The target was the sulfur carrier protein ThiS from Fusobacteriota, or possibly one domain of it.

Target sequence: MAVTINGLIEKNVIGKTIEELINMKKLEKKSLIVEYNYNILKKENWDSTIIDDKDNIELLNFVGGG

Starting antibody Fv, numbered sequentially along each chain: VH: EVQLQQSGPELVKPGASVKMSCKASGYDFELHRIHWNKQSHGKSLEWIGYILPIIGRTGYNHKFKGKATLTVDKSSSTAYMDVRTLTSEDSAVYYCGRAEGPAIAYWGQGTTLTVSS VL: DVLMTQTPLSLPVSLGDQASISCRSSQTVLDLAGNNLLEWYLQKPGQSPKLLIYKASNRASGVPDRFSGSGSGTDFTLKISRVEAEDLGVYYCFQTLHSPYTFGGGTKLEIK

Here is the predicted structure of the unmutated complex.
């Protein structure tokens, strides 16, 4: 059983929500974009999306240069 | 219904640039990558690159880096591809396509580019 | 770049035959999580490509169940159980694991 996050295998995340994953990694939410299985996952769905086997997750931090 | 409407055919001279468009409708434009592909007459497809409209992130085939530039206008739900320094080898049909997962699930009708002196 | 080799280049069939098209990649397209990032497209004459199969074996919405994909890693097959006239055209495989993403050279399915 394996999940890929930003190109790396992650263990012990199956069954957690995307929101829980973000909190575990202590990521800044304001500029965070999540690609869940190659589609953008809106913030309103972060707490209801459960990570499953073979999921691919990209946590994209868009830092505005102003 | 997801639709991608591409701009019309272009006949241009070598050395010029062309900017073609891909207007999307029927879905949330910002949330899906747009891929661009080239098909020379009678040949297979070549992947040019993608753009992710929500943040403007692009990924390019190295063969097209510096040759093609991908942009979006979020307010009009339109993706653009600018192809510069045209030669006869750029003559092709160019397709935009909307990603669904890793695949290109929806394709525009294609824009025919003819580069001729 | 990952080379995608399709065989045969041309596949003449009679309507109602089974057809089998091979795609072989020069590198594995199996990702670290166990997904085969391999798609199949059909391009009918004068038309844009249409997605048939994604992740090697999943039929896209609206694709008849006579189409099936199989394989893993570097060796993939598209099968059409009973060829119909609407199935004629050029079939392409496409990998999306390694940038640049690459297509196979195509297999033309045509009437004998």
């Amino acid at each position: 059983m394996a999940v890929t996050i930003n190109g790396l295998i992650e263990k012990n995340v199956i069954g957690k929500t995307i929101e829980e994953l973000i909190n575990m990694k202590k990521l800044e939410k304001k500029s965070l974009i999540v690609e869940y299985n190659y589609n953008i996952l809106k913030k309103e769905n972060w707490d209801s999306t459960i990570i499953d086997d073979k999921d691919n997750i990209e946590l994209l931090n868009f830092v505005g240069g102003g | 219904e997801v639709q991608l409407q591409q701009s019309g055919p272009e006949l241009v001279k070598p050395g010029a640039s062309v900017k073609m468009s891909c207007k999307a409708s029927g879905y949330d434009f910002e949330l899906h990558r747009i891929h661009w592909n080239k098909q020379s007459h009678g040949k297979s497809l070549e992947w040019i690159g993608y753009i992710l409209p929500i943040i403007g992130r692009t990924g390019y085939n190295h063969k097209f880096k510096g040759k093609a530039t991908l942009t979006v206008d979020k307010s009009s739900s339109t993706a653009y591809m600018d192809v510069r320094t045209l030669t006869s080898e750029d003559s092709a049909v160019y397709y935009c396509g909307r990603a669904e997962g890793p695949a290109i699930a929806y394709w525009g009708q294609g824009t025919t580019l003819t580069v001729s002196s | 770049d990952v080379l995608m080799t399709q065989t045969p280049l041309s596949l003449p069939v009679s309507l109602g035959d089974q057809a089998s098209i091979s795609c072989r990649s020069s590198q594995t397209v199996l990702d670290l999580a166990g997904n085969n990032l391999l798609e199949w497209y059909l391009q009918k004459p004068g038309q844009s490509p249409k997605l048939l199969i994604y992740k090697a074996s999943n039929r896209a919405s609206g694709v008849p169940d006579r189409f099936s994909g199989s394989g893993s890693g570097t060796d993939f097959t598209l099968k059409i159980s009973r060829v119909e006239a609407e199935d004629l055209g050029v079939y392409y495989c496409f990998q999306t694991l390694h940038s640049p993403y690459t297509f196979g050279g195509g297999t033309k399915l045509e009437i004998k």

All structures and binding outcomes below were predicted by computation, and none was measured.

## Design 1: light-chain L37S

As a result of light-chain L37S, predicted affinity fell below that of the starting design, the first incumbent. Leu37, in CDR-L1, had only grazed target Tyr38, and with serine the complex could not be modelled reliably. The leucine may have supported its own loop or sheltered the edge of the interface.

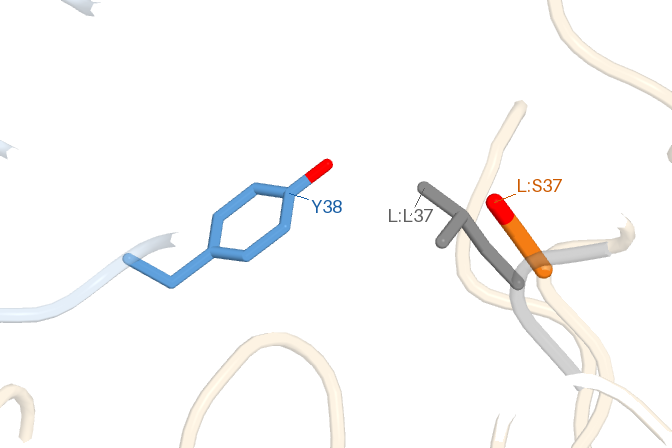
Light-chain L37S near target Tyr38, with the old side chain gray, the new one orange and target residues blue. Here and below, any dashes link polar atoms that lie close in one sampled model; a bond that most other predictions lack is treated as absent in the text.

## Design 2: heavy-chain R33E and R57G

The substitutions were heavy-chain R33E and R57G, and the predicted hold on the target loosened. Arg33, in CDR-H1, had formed a salt bridge with target Glu35, while Arg57, in CDR-H2, had brushed target Leu60. No dependable structure emerged. Placing one carboxylate opposite another was a plausible cause, though R57G may have contributed.

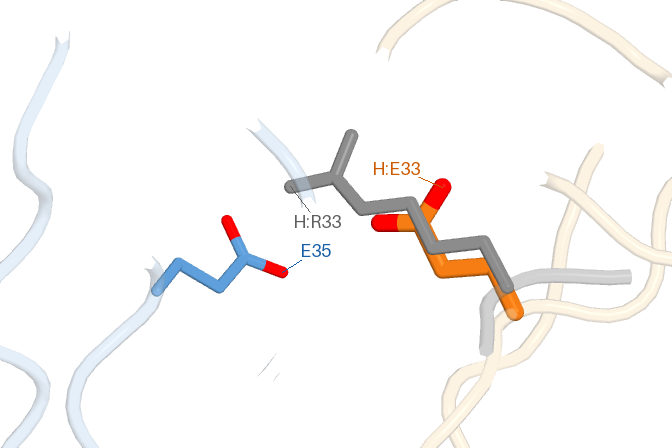
Heavy-chain R33E and target Glu35.

## Design 3: heavy-chain G101N

With heavy-chain G101N, the binder was predicted to hold the target about as firmly. Like glycine, the asparagine in CDR-H3 only skimmed target Asn37, Tyr38 and Asn39. Heavy-chain His32 gained packing against target Asn39, but heavy-chain Glu100 lost its hydrogen bond to that residue, perhaps an even trade. The incumbent stayed.

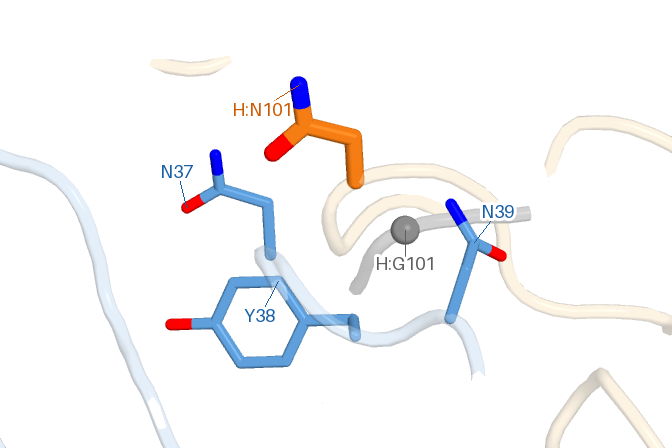
Heavy-chain G101N beside target Asn37, Tyr38 and Asn39.

## Design 4: light-chain A33N and G34T

Against the incumbent, light-chain A33N and G34T gave a better predicted binder. Ala33, in CDR-L1, had simply rested against target Lys54. Asparagine kept that contact, packed against target Thr4, and hydrogen-bonded to Thr4 and the backbone of target Ala2 and Asp55. An amide both donates and accepts hydrogen bonds, which suits such a polar site. Thr34 added only a faint contact with target Ala2 to glycine's light touch on Lys54. Both substitutions were carried forward in the new incumbent.

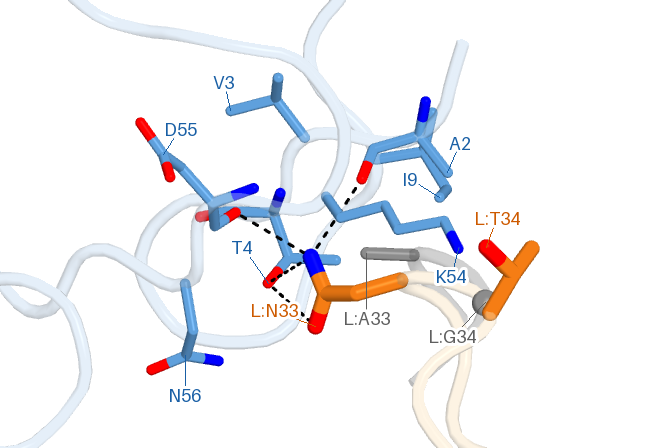
Light-chain A33N and G34T among target residues including Ala2, Thr4, Lys54 and Asp55.

## Design 5: heavy-chain I55T and light-chain T34I

Following heavy-chain I55T and light-chain T34I, predicted affinity dropped. Ile55, in CDR-H2, had leaned on target Phe62, while Thr34 lay at the fringe near target Ala2 and Lys54. The new complex was too uncertain to interpret, so this design alone could not say which substitution was responsible.

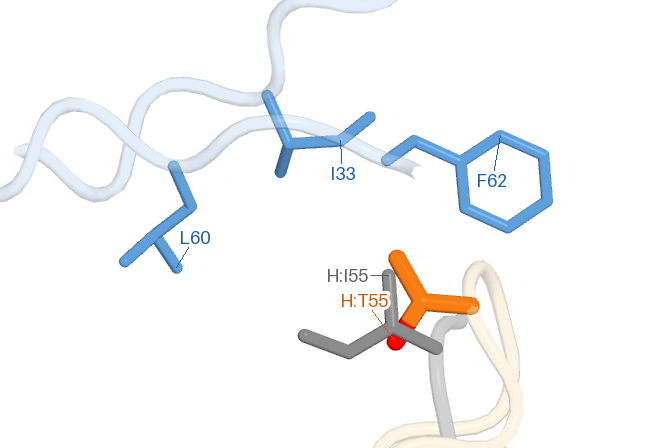
Heavy-chain I55T near target Ile33, Leu60 and Phe62.

## Design 6: light-chain L32F and T34A

The substitutions were light-chain L32F and T34A, and the modelled hold was looser. Leu32, in CDR-L1, had lightly touched target Ala2, Thr4, Gly7 and Ile9. Phenylalanine settled against target Thr4, and Ala34 against target Lys54. Light-chain Asn33 gained a hydrogen bond to the Lys54 backbone but lost its packing with Thr4, and heavy-chain Asp28 lost its salt bridge with target Lys42. Local gains may have come at the price of shifting the whole binder.

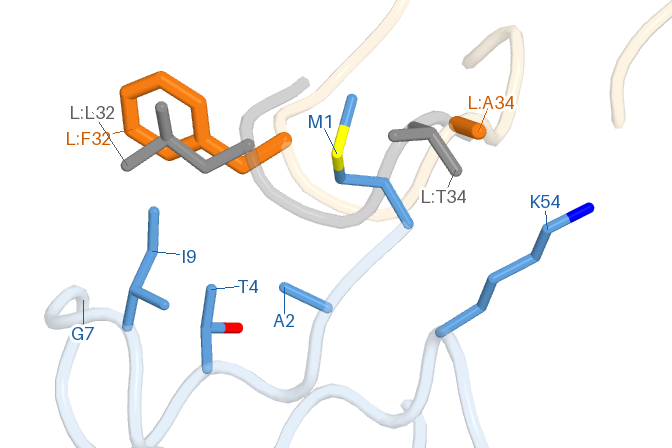
Light-chain L32F and T34A with target residues including Thr4, Ile9 and Lys54.

## Design 7: heavy-chain I55T

With heavy-chain I55T alone, the binder was expected to hold the target about as firmly. Threonine, β-branched like isoleucine, still lay against target Phe62. The loss in design 5 therefore pointed to light-chain T34I or to the combination. The incumbent kept Ile55.

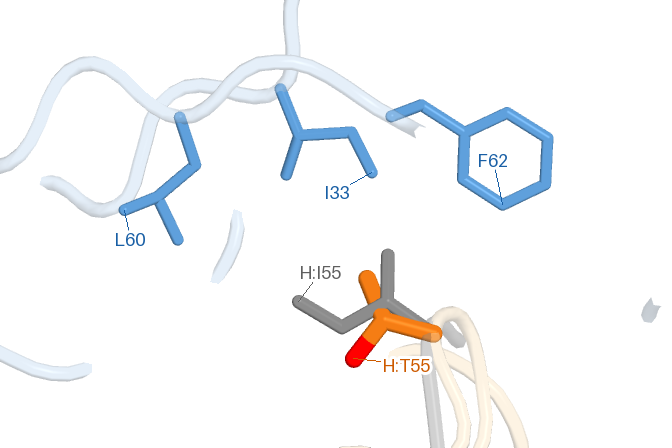
Heavy-chain I55T facing target Ile33, Leu60 and Phe62.

## Design 8: light-chain T34G

Against the incumbent, light-chain T34G left predicted binding essentially unchanged. Glycine gave up the faint contact with target Ala2 and still grazed target Lys54. The incumbent stayed, but this reversion isolated light-chain A33N as the likely source of the gain in design 4.

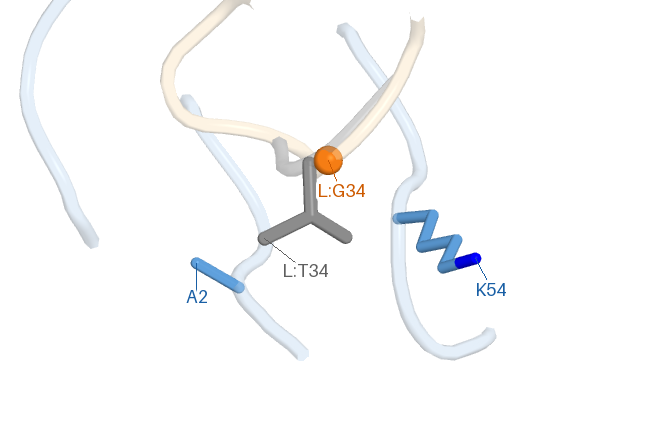
Light-chain T34G beside target Ala2 and Lys54.

## Design 9: light-chain L32I and N33V

After light-chain L32I and N33V, predicted affinity was neither gained nor lost. Valine gave up asparagine's hydrogen bonds but nestled against target Ala2, Val3, Thr4 and Lys54, while Ile32 made firmer contact than leucine with target Thr4 and Ile9. Light-chain Thr34 and Asn35 gained hydrogen bonds to target Lys54 and Asn56, respectively. Packing and neighboring bonds apparently compensated for the missing amide. Neither substitution was kept.

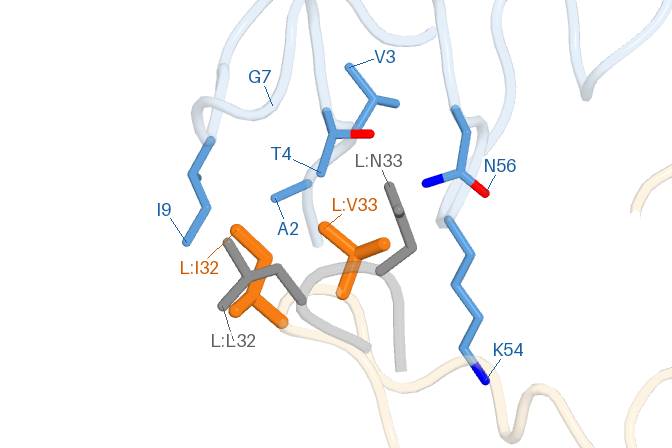
Light-chain L32I and N33V among target residues including Ala2, Val3, Thr4, Ile9 and Lys54.

## Design 10: heavy-chain I54L and light-chain T34G

The substitutions were heavy-chain I54L and light-chain T34G, and the predicted hold was neither tighter nor looser. In CDR-H2, leucine covered target Ile33 and Ile40 as isoleucine had, suggesting that this hydrophobic patch accepted either shape. Gly34 again only brushed target Lys54. The incumbent stood.

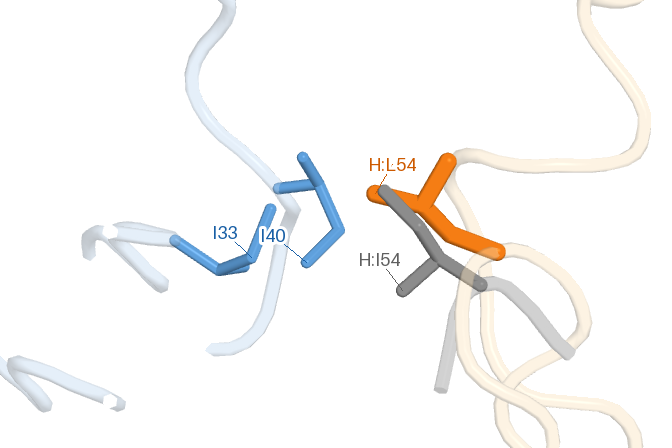
Heavy-chain I54L against target Ile33 and Ile40.

## Design 11: heavy-chain L31M and L52Y

With heavy-chain L31M and L52Y, the modelled binder held on about as firmly. Met31, in CDR-H1, kept leucine's contacts with target Ile40 and Lys42. In CDR-H2, Leu52 had rested on target Ile40, and tyrosine also reached target Leu60 and Glu35, hydrogen-bonding to the latter. Heavy-chain Ile55 picked up target Ile33, and light-chain Leu37 closed in on target Tyr38. These extra contacts brought no predicted benefit, and neither substitution was kept.

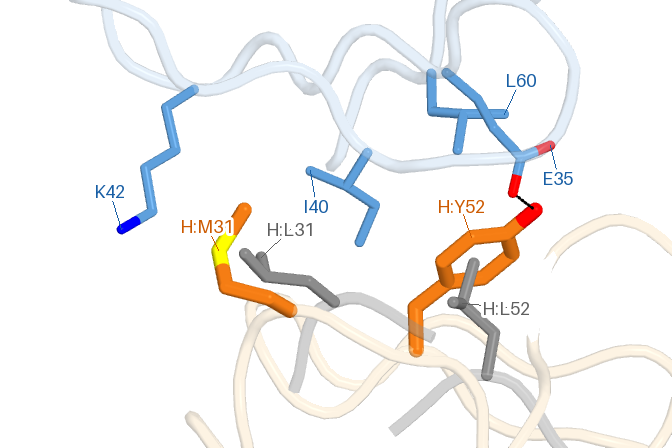
Heavy-chain L31M and L52Y with target Glu35, Ile40, Lys42 and Leu60.

## Design 12: light-chain L32Y and T34K

Relative to the incumbent, light-chain L32Y and T34K made a poorer predicted binder. Both original residues had touched the target only lightly, and the variant could not be placed with confidence. As in design 6, an aromatic ring at position 32 may have fitted poorly, but Lys34 could also have been repelled by target Lys54.

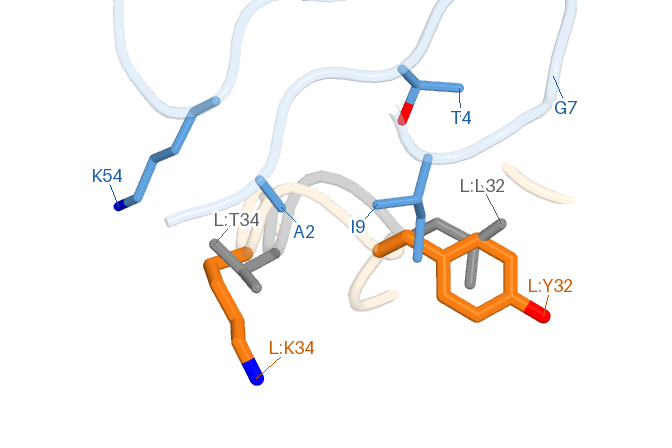
Light-chain L32Y and T34K near target Ala2, Thr4, Gly7, Ile9 and Lys54.

## Design 13: light-chain N33W

As a result of light-chain N33W, much predicted affinity was lost. The amide that had bonded to target Ala2, Thr4 and Asp55 was gone, and no reliable structure resulted. Since valine had been tolerated in design 9, tryptophan's bulk was a likelier problem than the missing hydrogen bonds alone.

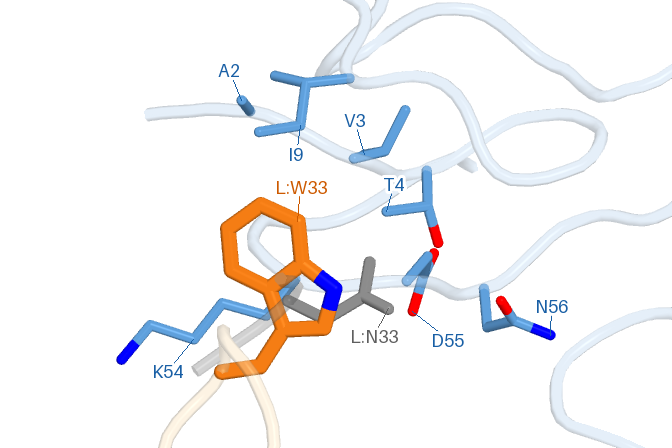
Light-chain N33W among target residues including Ala2, Thr4, Lys54 and Asp55.

## Design 14: heavy-chain L52G

The substitution was heavy-chain L52G, and the predicted hold became far looser. Glycine removed the side chain that had covered target Ile40, and the binder's placement became uncertain. Leucine and tyrosine had both filled this space, so glycine probably left a gap or made CDR-H2 too flexible.

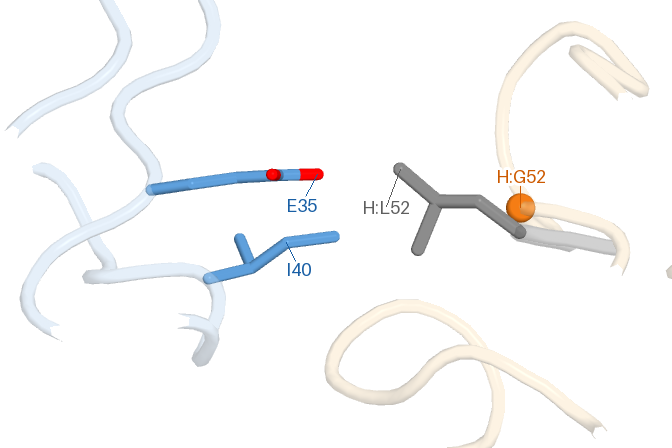
Heavy-chain L52G near target Glu35 and Ile40.

## Design 15: heavy-chain G101E and light-chain N33T

With heavy-chain G101E and light-chain N33T, the binder was predicted to hold the target far less firmly. No trustworthy complex was obtained. Glutamate put a charge next to heavy-chain Glu100, by target Asn37, Tyr38 and Asn39, where neutral asparagine had been tolerated. Threonine may have been too short to reproduce the bonds of Asn33, although similarly sized valine had been accommodated. The effects could not be separated.

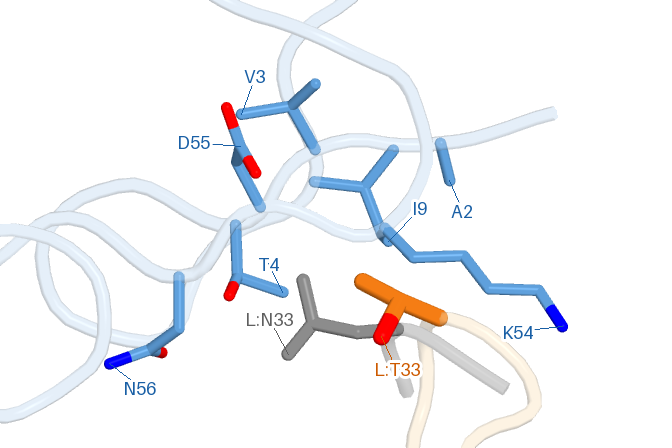
Light-chain N33T with target residues including Ala2, Thr4, Lys54 and Asp55.

## Design 16: heavy-chain R57Y and light-chain D31L

Against the incumbent, heavy-chain R57Y and light-chain D31L gave a far poorer predicted binder. Arg57 had only skimmed target Leu60, and Asp31, in CDR-L1, target Tyr38. The variant had no dependable structure, and those marginal contacts did not explain so large a loss.

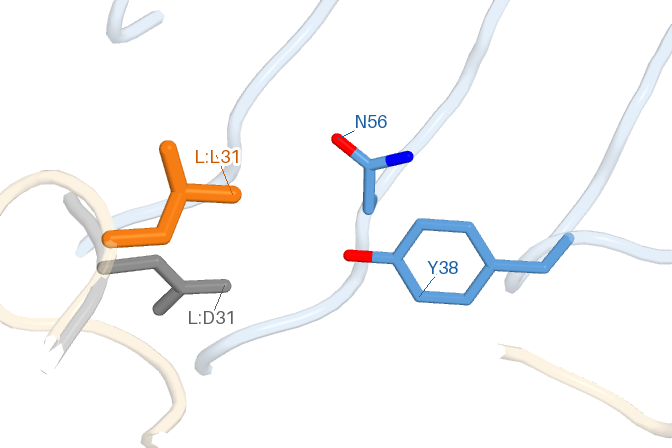
Light-chain D31L near target Tyr38 and Asn56.

## Design 17: light-chain T34G and T96N

Through light-chain T34G and T96N, predicted affinity was gained. Gly34 grazed target Met1 and Lys54, while position 96, in CDR-L3, made no consistent target contact as either threonine or asparagine. Because T34G alone had been neutral, the gain pointed to T96N or the pairing, though the contacts did not explain it. This design became the incumbent.

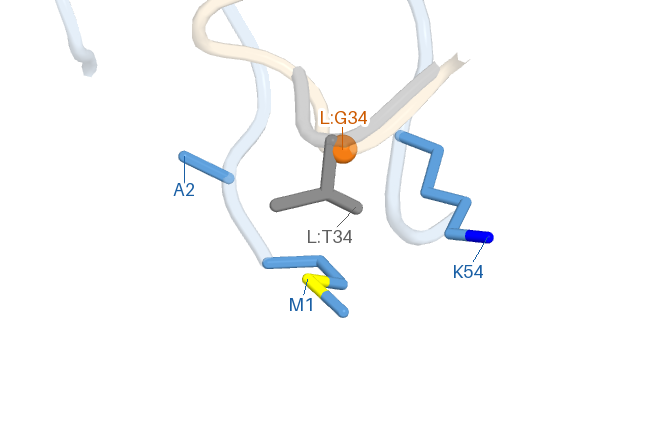
Light-chain T34G beside target Met1, Ala2 and Lys54.

## Design 18: heavy-chain L52M

The substitution was heavy-chain L52M, and the predicted hold tightened. Leucine had pressed against target Ile40, whereas methionine lightly touched target Glu35, Ile40 and Leu60. Its flexible side chain may have occupied the space while letting its neighbors settle, but the contacts alone did not account for the gain. The substitution was kept.

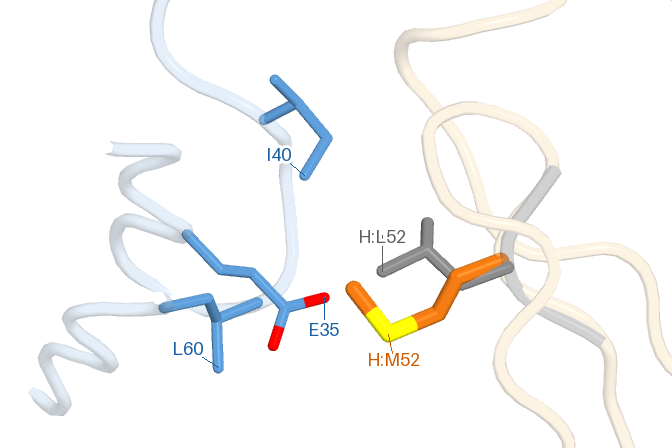
Heavy-chain L52M with target Glu35, Ile40 and Leu60.

## The final design and the target's preferences

Design 18 was the best overall and was predicted to bind far better than the start, with moderate confidence in its modelled interface. It carried heavy-chain L52M and light-chain A33N and T96N, with light-chain position 34 back at glycine.

Final sequence: VH: EVQLQQSGPELVKPGASVKMSCKASGYDFELHRIHWNKQSHGKSLEWIGYIMPIIGRTGYNHKFKGKATLTVDKSSSTAYMDVRTLTSEDSAVYYCGRAEGPAIAYWGQGTTLTVSS VL: DVLMTQTPLSLPVSLGDQASISCRSSQTVLDLNGNNLLEWYLQKPGQSPKLLIYKASNRASGVPDRFSGSGSGTDFTLKISRVEAEDLGVYYCFQNLHSPYTFGGGTKLEIK

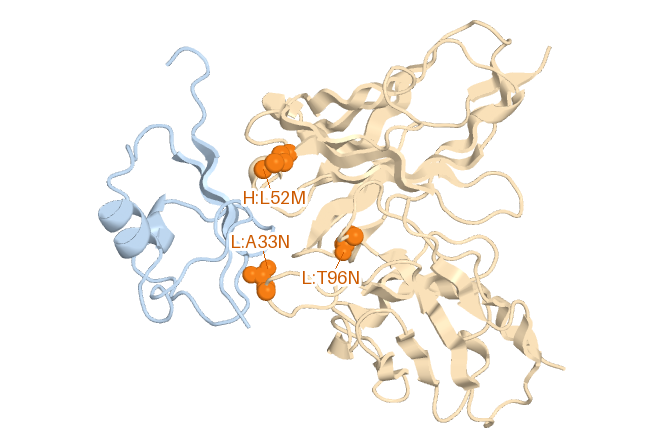
The whole final complex, with the target pale blue, the binder pale orange and side chains that differ from the start as orange spheres.

On the heavy chain, the predictions favored nonpolar side chains at positions 31 and 54 around target Ile40, with 54 also covering target Ile33. Position 52 needed substance, and methionine did best there. Isoleucine or threonine at 55 served against target Phe62. The favored design retained salt bridges from heavy-chain Asp28 to target Lys42 and from heavy-chain Arg33 to target Glu35. Heavy-chain His32, Glu100 and the Gly101 backbone hydrogen-bonded to target Asn39, while heavy-chain Pro102 lay against target Tyr38.

On the light chain, the predictions favored a compact residue at 33, with asparagine linking target Ala2, Thr4 and Asp55 and valine a workable alternative alongside Ile32. Light-chain Asn35 engaged target Lys54, and the preferred design had glycine at 34, leucine at 37 and asparagine at 96.

The predictions argued most clearly against light-chain Trp33, heavy-chain Gly52 and light-chain Ser37. Paired substitutions gave more tentative warnings against acidic residues at heavy-chain 33 or 101, aromatic rings at light-chain 32, isoleucine or lysine at light-chain 34, and replacing heavy-chain Arg57 or light-chain Asp31.